User: The target is a ubiquitin-like domain-containing protein from Clostridia.

Target sequence: METIIVELFVPATSSTFDFQLPSTGRVCDIVNEIIRILEATQQNLQFDKELPVLCDLEHGRSLNPAAFIAQTGIHDGSRLMLI

Starting nanobody, numbered sequentially: EVQLVESGGGLVQPGGSLRLSCAASDYTFRTNTMGWYRQAPGKGREFVAAITPGGSTEYADSVKGRFTISRDNSKNTVYLQMNSLRAEDTAVYYCAAKRDSPIALVYWGQGTQVTVSS

Predicted structure:
Amino acid sequence: METIIVELFVPATSSTFDFQLPSTGRVCDIVNEIIRILEATQQNLQFDKELPVLCDLEHGRSLNPAAFIAQTGIHDGSRLMLI
Amino acid sequence: EVQLVESGGGLVQPGGSLRLSCAASDYTFRTNTMGWYRQAPGKGREFVAAITPGGSTEYADSVKGRFTISRDNSKNTVYLQMNSLRAEDTAVYYCAAKRDSPIALVYWGQGTQVTVSS
């Protein structure tokens, strides 16, 4: 499976979104692109100077921004949060 | 807001055919990749087929040769022609829209039930 689809809760918007994500690449790069997409699609949304943290709600842990996505255990249908 | 509305589902015997339609509410969605996914009871969502704005198509191996995806940009509609249906094709079929990108927001329709039963 080359890509996965995850549920992403974004508290700043009080909304949950479905995102297609790649199965490769670093968490930080994926988060940066998620932010670009959200800022382009959601009115009046701007993330602060700090990179938001991507959290795995199933396992109750934050993901290491430097890790590769393949190392994180994130799978199709994972429930995530961006804070 | 994007809305996707599927139609054309129903009950069909094995070996039969159905044609699903998905109409998008926003005319600008002609520039999106459109696709079909399906979900059988108790199973995860499975990719079925996709078509790019330029007309390039991709199919899951399980449906190649039996299903054909197409789009009519003048009607803002994508179709899935399903031939030679089998019991394993029974599922709720969802239309999906996304930008053609490795990371993309995915917009879903409400789903239409396809049941293949003798």

Expert: Every structure and binding outcome here is a computational prediction, not a measurement.

User: The binder's CDR3 residue Lys98 rests against target Gln20, while Arg99 has no steady contact. What would you expect from arginine in place of Lys98 and proline in place of Arg99?

Expert: Expect weaker binding, likely. Arg98 hydrogen-bonds to target Thr3 and Gln20, and Pro99's backbone to Gln20, so the contacts don't explain the loss.

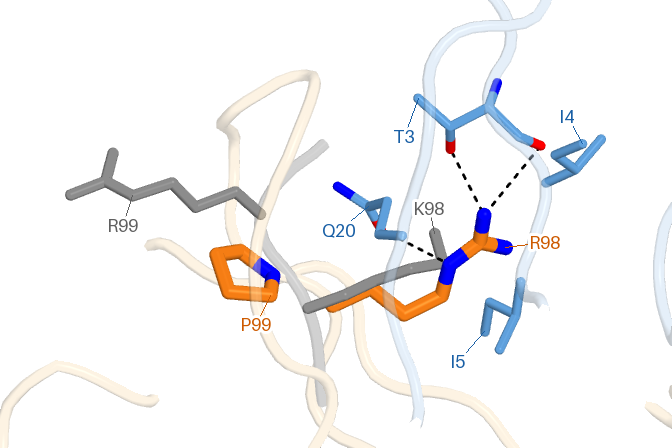
Arg98 and Pro99 near target Thr3 and Gln20, with old side chains gray, new ones orange and target residues blue. Each close-up shows one of several predicted models, with close polar atoms joined by dashes; the text follows the consensus of the predictions, so the two can differ.

User: Binder Pro102 grazes target Gln20 through Pro22, and Ile103 meets target Pro22, Ile30, Glu33 and Ile37. Ala104 pairs backbones with target Gln20, and Leu105 touches target Phe17, Phe19, Ile37 and Thr41. Do asparagine, alanine, glutamine and methionine in their respective places affect binding?

Expert: Yes, they greatly weaken predicted binding, leaving no reliable pose. Lost hydrophobic bulk at 103 may contribute, but no swap is isolated.

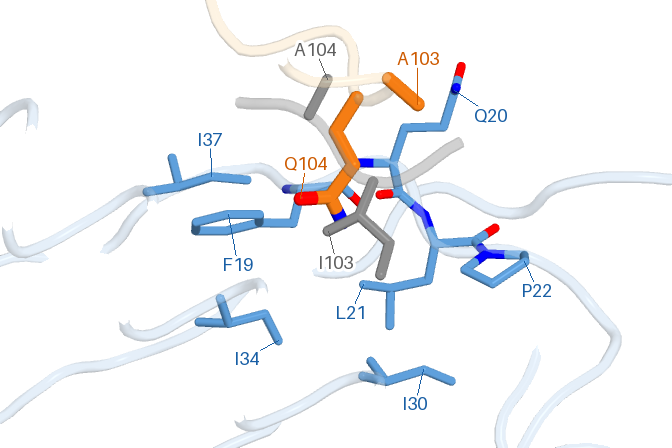
Ala103 and Gln104 overlaid on the earlier pose, near target Gln20 and Ile30.

User: Is aspartate in place of Ile103, alone, an upgrade?

Expert: No, it's a large predicted downgrade, with no dependable pose. A negative charge probably suits neither the target's greasy Ile30 and Ile37 nor its acidic Glu33.

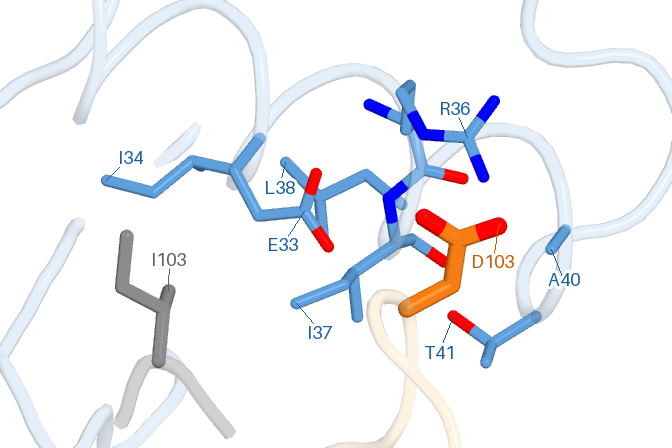
Asp103 overlaid on the earlier pose, near target Glu33 and Ile37.

User: What would you expect from isoleucine in place of Leu105, between the target's strand and helix?

Expert: Expect stronger binding, probably, making this candidate the incumbent. Ile105 touches target Phe19 and Ile37. Branching next to the backbone favors an extended chain, which may steady its neighbors' pairing with the target strand.

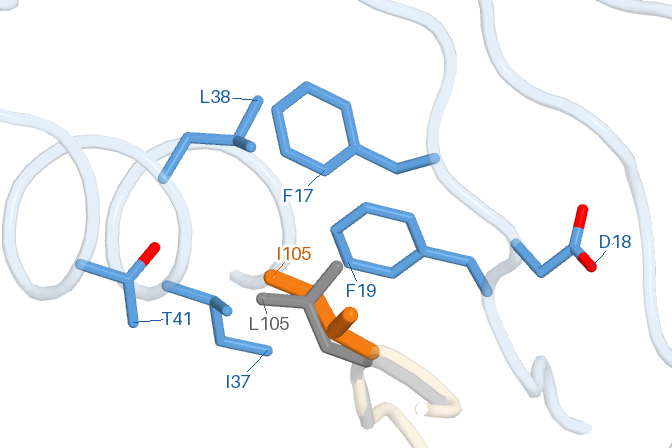
Isoleucine in place of Leu105, near target Phe19 and Ile37.

User: CDR2's Thr57 and Glu58 lack steady contacts, Ile103 lies against the target's helix, Phe19 and Pro22, and Ala104 bonds to target Gln20. Do isoleucine, aspartate, phenylalanine and serine in their respective places change anything?

Expert: Yes, they strengthen predicted binding, and all carry forward. Phe103 contacts target Leu21, Pro22, Ile30, Glu33 and Ile37, Ser104 keeps the backbone bond, and the CDR2 pair stays uninvolved. Binder Lys98 gains a hydrogen bond to target Gln20. The ring may fill its hydrophobic patch better, though the credit can't be divided.

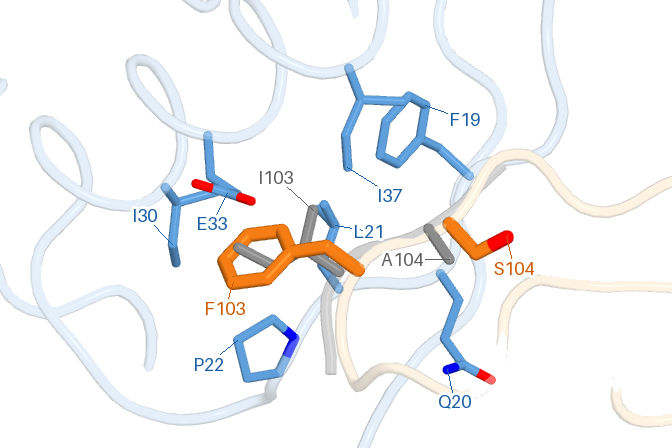
Phe103 and Ser104 near target Gln20, Leu21 and Ile30.

User: CDR1's Phe29 has no steady contact, while Lys98 bonds to target Gln20. Is leucine in place of Phe29, with threonine in place of Lys98, an upgrade?

Expert: No, it's a predicted sideways move, so the incumbent stays. Thr98 touches Gln20 without the hydrogen bond, suggesting that bond is dispensable.

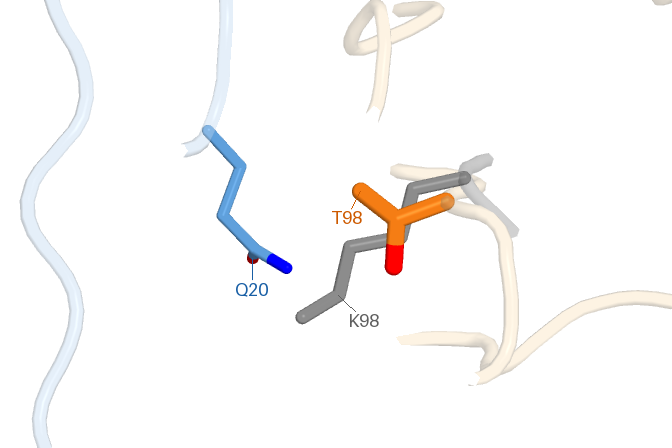
Threonine in place of Lys98, beside target Gln20.

User: Pro102 touches target Met1 and Pro22. Val106 touches target Ile5, Asp18 and Gln20, pairing backbones with Asp18. What would you expect from aspartate in place of Pro102 and methionine in place of Val106?

Expert: Expect roughly unchanged binding. Met106 keeps valine's contacts and Asp102 meets target Thr3. Binder Arg99 gains a salt bridge to target Glu33 while Ser101 loses its bond to target Gln20, perhaps an even trade.

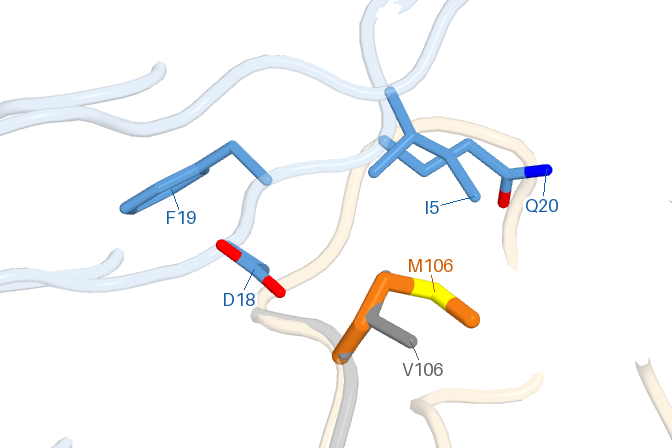
Methionine in place of Val106, near target Ile5 and Asp18.

User: Does asparagine in place of Val106, against those same strands, do anything?

Expert: Yes, it sharply weakens predicted binding, and no convincing pose emerges. Asparagine is similar in size but polar, so nonpolar contact with target Ile5 probably matters.

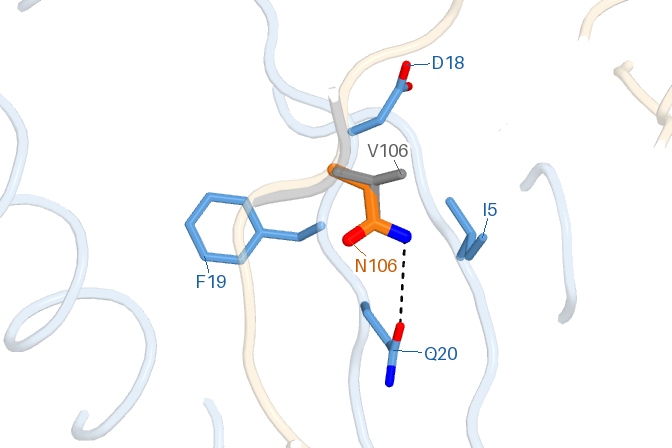
Asparagine in place of Val106, near target Ile5 and Gln20.

User: CDR1's Asn32 lacks steady contacts, and Arg99 sits near the target's like-charged Arg36. Is tyrosine in place of Asn32, with phenylalanine in place of Arg99, an upgrade?

Expert: No, predicted binding stays about level. Tyr32 finds no steady partner, and Phe99 only brushes target Ile37 and Thr41, perhaps too lightly to help.

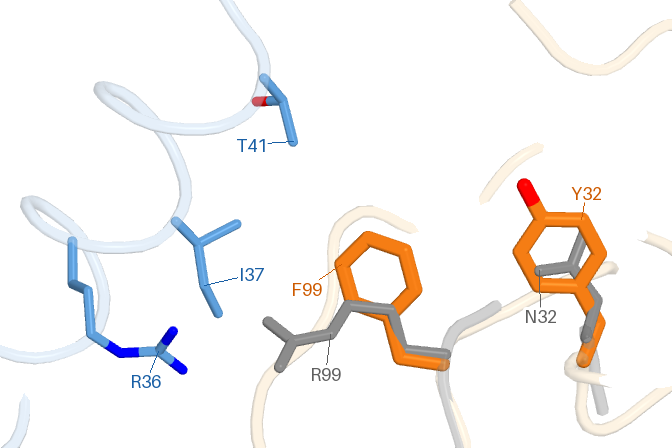
Phe99 and Tyr32, shown with target Arg36, Ile37 and Thr41.

User: Lys98 and Val106 both touch target Gln20. What would you expect from arginine in place of Lys98 and lysine in place of Val106?

Expert: Expect much weaker binding, with no trustworthy pose. A charge beside target Ile5 is a plausible cause, although Arg98 may share the blame.

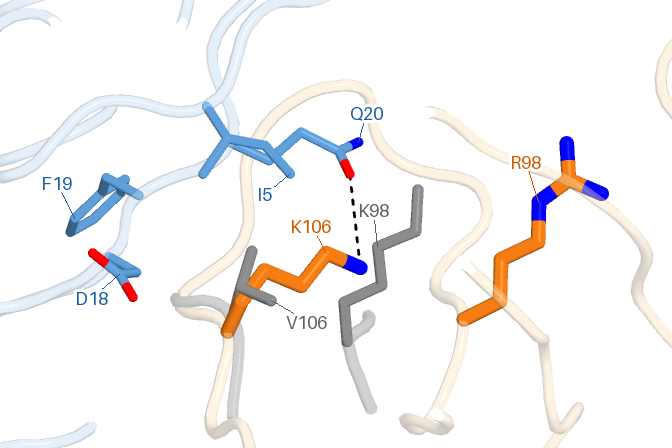
Lys106 and Arg98, shown with target Ile5, Asp18 and Gln20.

User: Arg99 is near target Arg36, Pro102 touches target Met1 and Pro22, and Ser104 and Val106 pair with the target strand. Do serine, arginine, threonine and tryptophan in their respective places affect binding?

Expert: Yes, predicted binding falls steeply, without a settled pose. Tryptophan might crowd the paired strands, but any of these swaps could contribute.

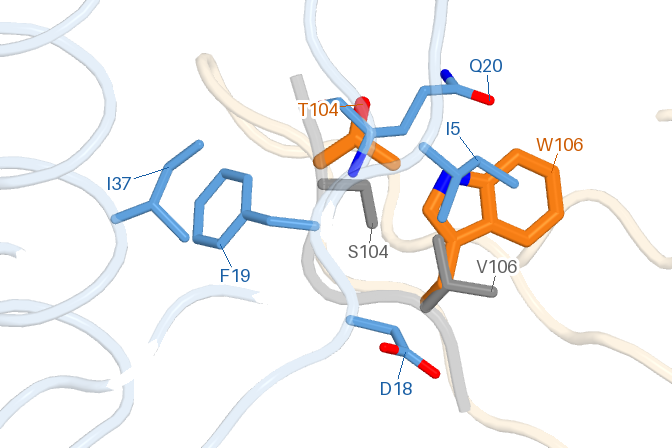
Trp106 and Thr104 overlaid on the earlier pose, near target Asp18 and Gln20.

User: Is proline in place of Ser104, the backbone partner of target Gln20, an upgrade?

Expert: No, it's a severe predicted downgrade, with no reliable pose. Proline lacks an amide hydrogen and constrains the backbone, so it probably breaks the strand pairing.

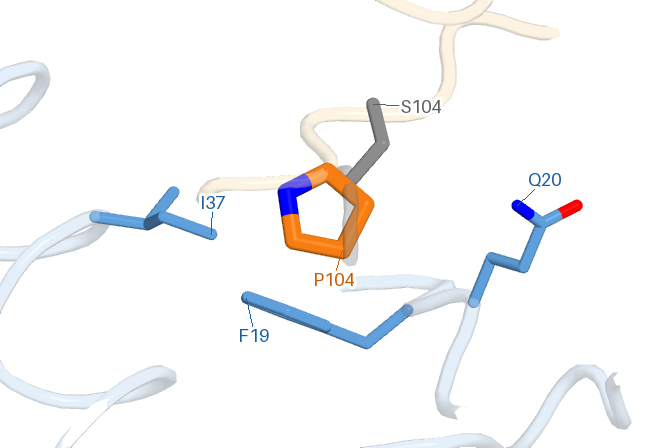
Pro104 overlaid on the earlier pose, near target Phe19 and Gln20.

User: Lys98 still bonds to target Gln20, and Arg99 remains near target Arg36. What would you expect from threonine in place of Lys98 and phenylalanine in place of Arg99?

Expert: Expect stronger binding, probably, and this candidate becomes the incumbent. Thr98 only skims Gln20, Phe99 takes over target Ile37 from Phe103, and Val106 gains target Phe19. Each swap appears earlier in a neutral candidate with a different partner, so they may cooperate, perhaps with the smaller threonine letting the ring settle.

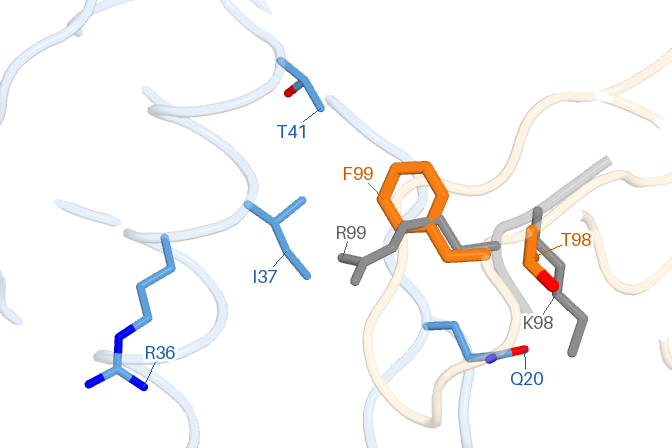
Phe99 and Thr98 near target Gln20, Arg36 and Ile37.

User: Phe103 now touches target Leu21, Pro22, Ile30 and Glu33, and Ser104 bonds to target Gln20. Does restoring isoleucine and alanine in their respective places matter?

Expert: Yes, it greatly weakens predicted binding. The backbone bond survives and Ile103 adds target Phe19 and Ile37 but loses Leu21, while binder Pro102 leaves target Met1 and Pro22. Together, Phe103 and Ser104 may seat the loop better.

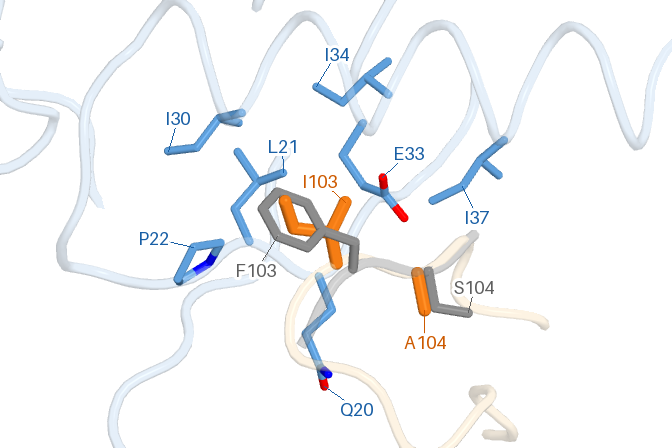
Ile103 and Ala104 near target Gln20, Leu21 and Pro22.

User: Ile105 now touches target Phe17, Phe19 and Ile37. Is leucine in its place, with isoleucine in place of Phe103, an upgrade?

Expert: No, it's a predicted downgrade. Leu105 adds target Thr41, but Ile103 again misses target Leu21. That fits a preference for the ring, though reversing the earlier gain at 105 could also explain it.

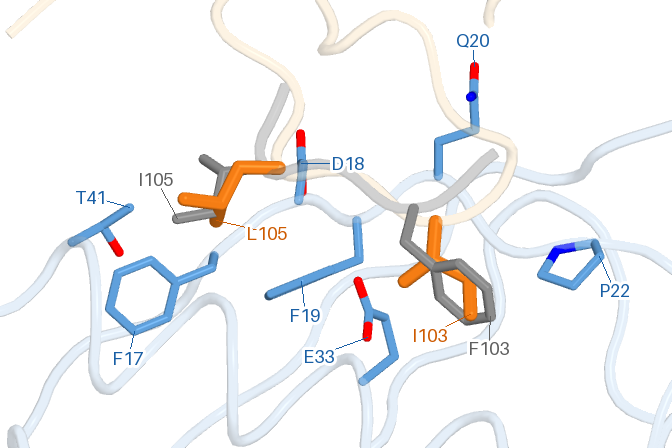
Ile103 and Leu105 near target Phe19, Pro22 and Thr41.

User: What would you expect from arginine in place of Pro102, beside target Met1 and Pro22, and tryptophan in place of Ile105, between the target's strand and helix?

Expert: Expect far weaker binding, with no credible pose. Tryptophan may be too bulky for that groove, and losing proline may loosen the loop.

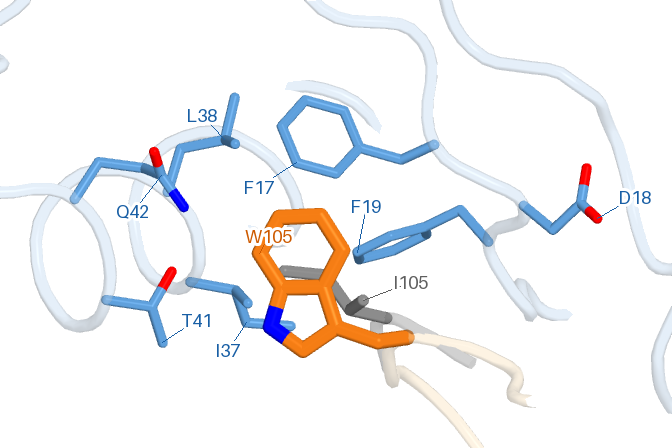
Tryptophan in place of Ile105, near target Phe17, Phe19 and Ile37.

User: Ser101's backbone bonds to target Gln20. Does histidine in its place, with tyrosine in place of Ile105 in that groove, change binding?

Expert: Yes, it weakens predicted binding. His101 keeps the bond and adds target Glu33. Tyr105 retains isoleucine's partners, reaches target Leu38, and hydrogen-bonds to target Thr41 and Gln42. These added contacts don't explain the decline, though accommodating the ring may carry a cost.

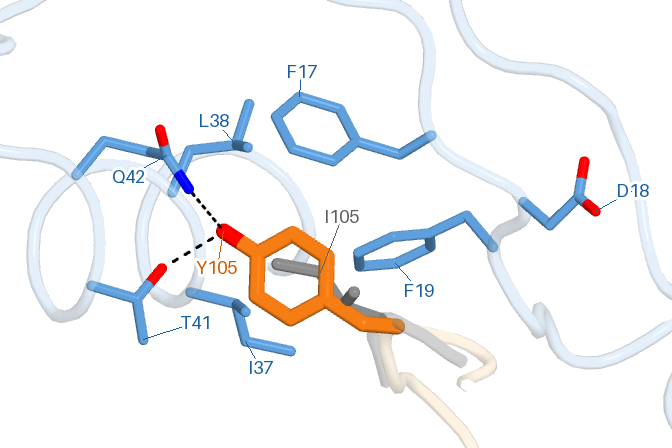
Tyrosine in place of Ile105, near target Leu38, Thr41 and Gln42.

User: Phe99 leans on target Ile37, and Pro102 on target Met1 and Pro22. Is arginine in place of Phe99, with leucine in place of Pro102, an upgrade?

Expert: No, it's a large predicted downgrade. Leu102 keeps proline's partners, while Arg99 has no steady contact. Losing the ring's packing, proline's rigidity or both may be responsible.

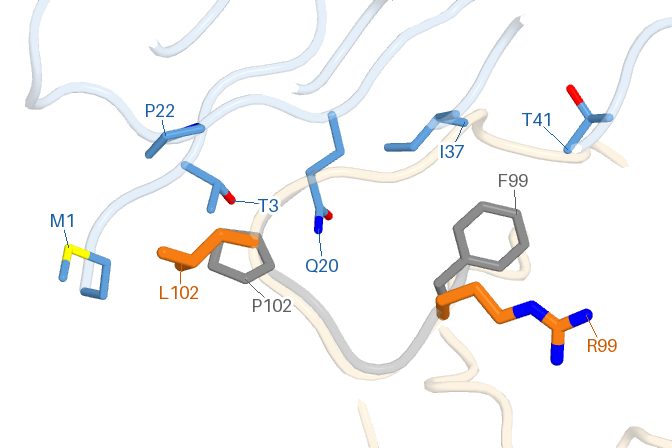
Leu102 and Arg99, shown with target Met1, Pro22 and Ile37.

User: What would you expect from leucine in place of Phe103 and valine in place of Ile105, both wedged between the target's strand and helix?

Expert: Expect weaker binding, likely. Leu103 trades target Leu21 for Phe19, Val105 loses target Phe17, and Pro102 loses target Met1. The smaller side chains probably underfill the surface.

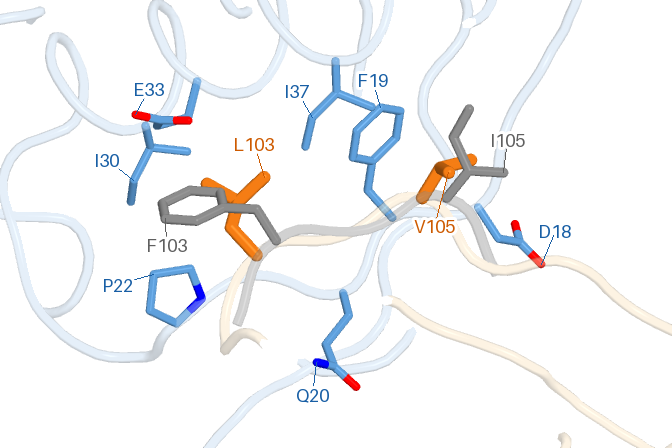
Leu103 and Val105 near target Phe19, Ile30 and Ile37.

User: Which candidate is best overall, and what does this target want?

Expert: The incumbent, carrying Ile57, Asp58, Thr98, Phe99, Phe103, Ser104 and Ile105, has a confidently modelled interface and far better predicted binding than the start.

Its sequence: EVQLVESGGGLVQPGGSLRLSCAASDYTFRTNTMGWYRQAPGKGREFVAAITPGGSIDYADSVKGRFTISRDNSKNTVYLQMNSLRAEDTAVYYCAATFDSPFSIVYWGQGTQVTVSS

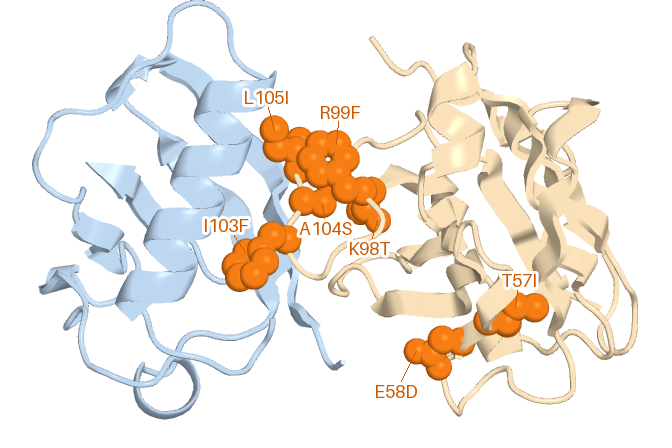
The final complex, with the target pale blue, the binder pale orange and changed side chains as orange spheres.

The predictions favor a CDR3 that pairs with the target's strand, through backbone bonds from binder 104 to target Gln20 and from binder 106 to target Asp18. The framework supports it, with Tyr37 and Trp108 against target Ile5, and Arg45 and Trp108 bonding to target Asp18.

Around that pairing, they favor well-fitted hydrophobic side chains: phenylalanine at 103 alongside a small serine at 104, isoleucine at 105, and valine at 106, where methionine seems tolerated. Phenylalanine at 99 is favored together with threonine at 98, and proline is a reasonable choice at 102.

They argue most directly against aspartate at 103, proline at 104 and asparagine at 106. Combined swaps also caution against smaller residues at 103, large aromatics at 105, and lysine or tryptophan at 106.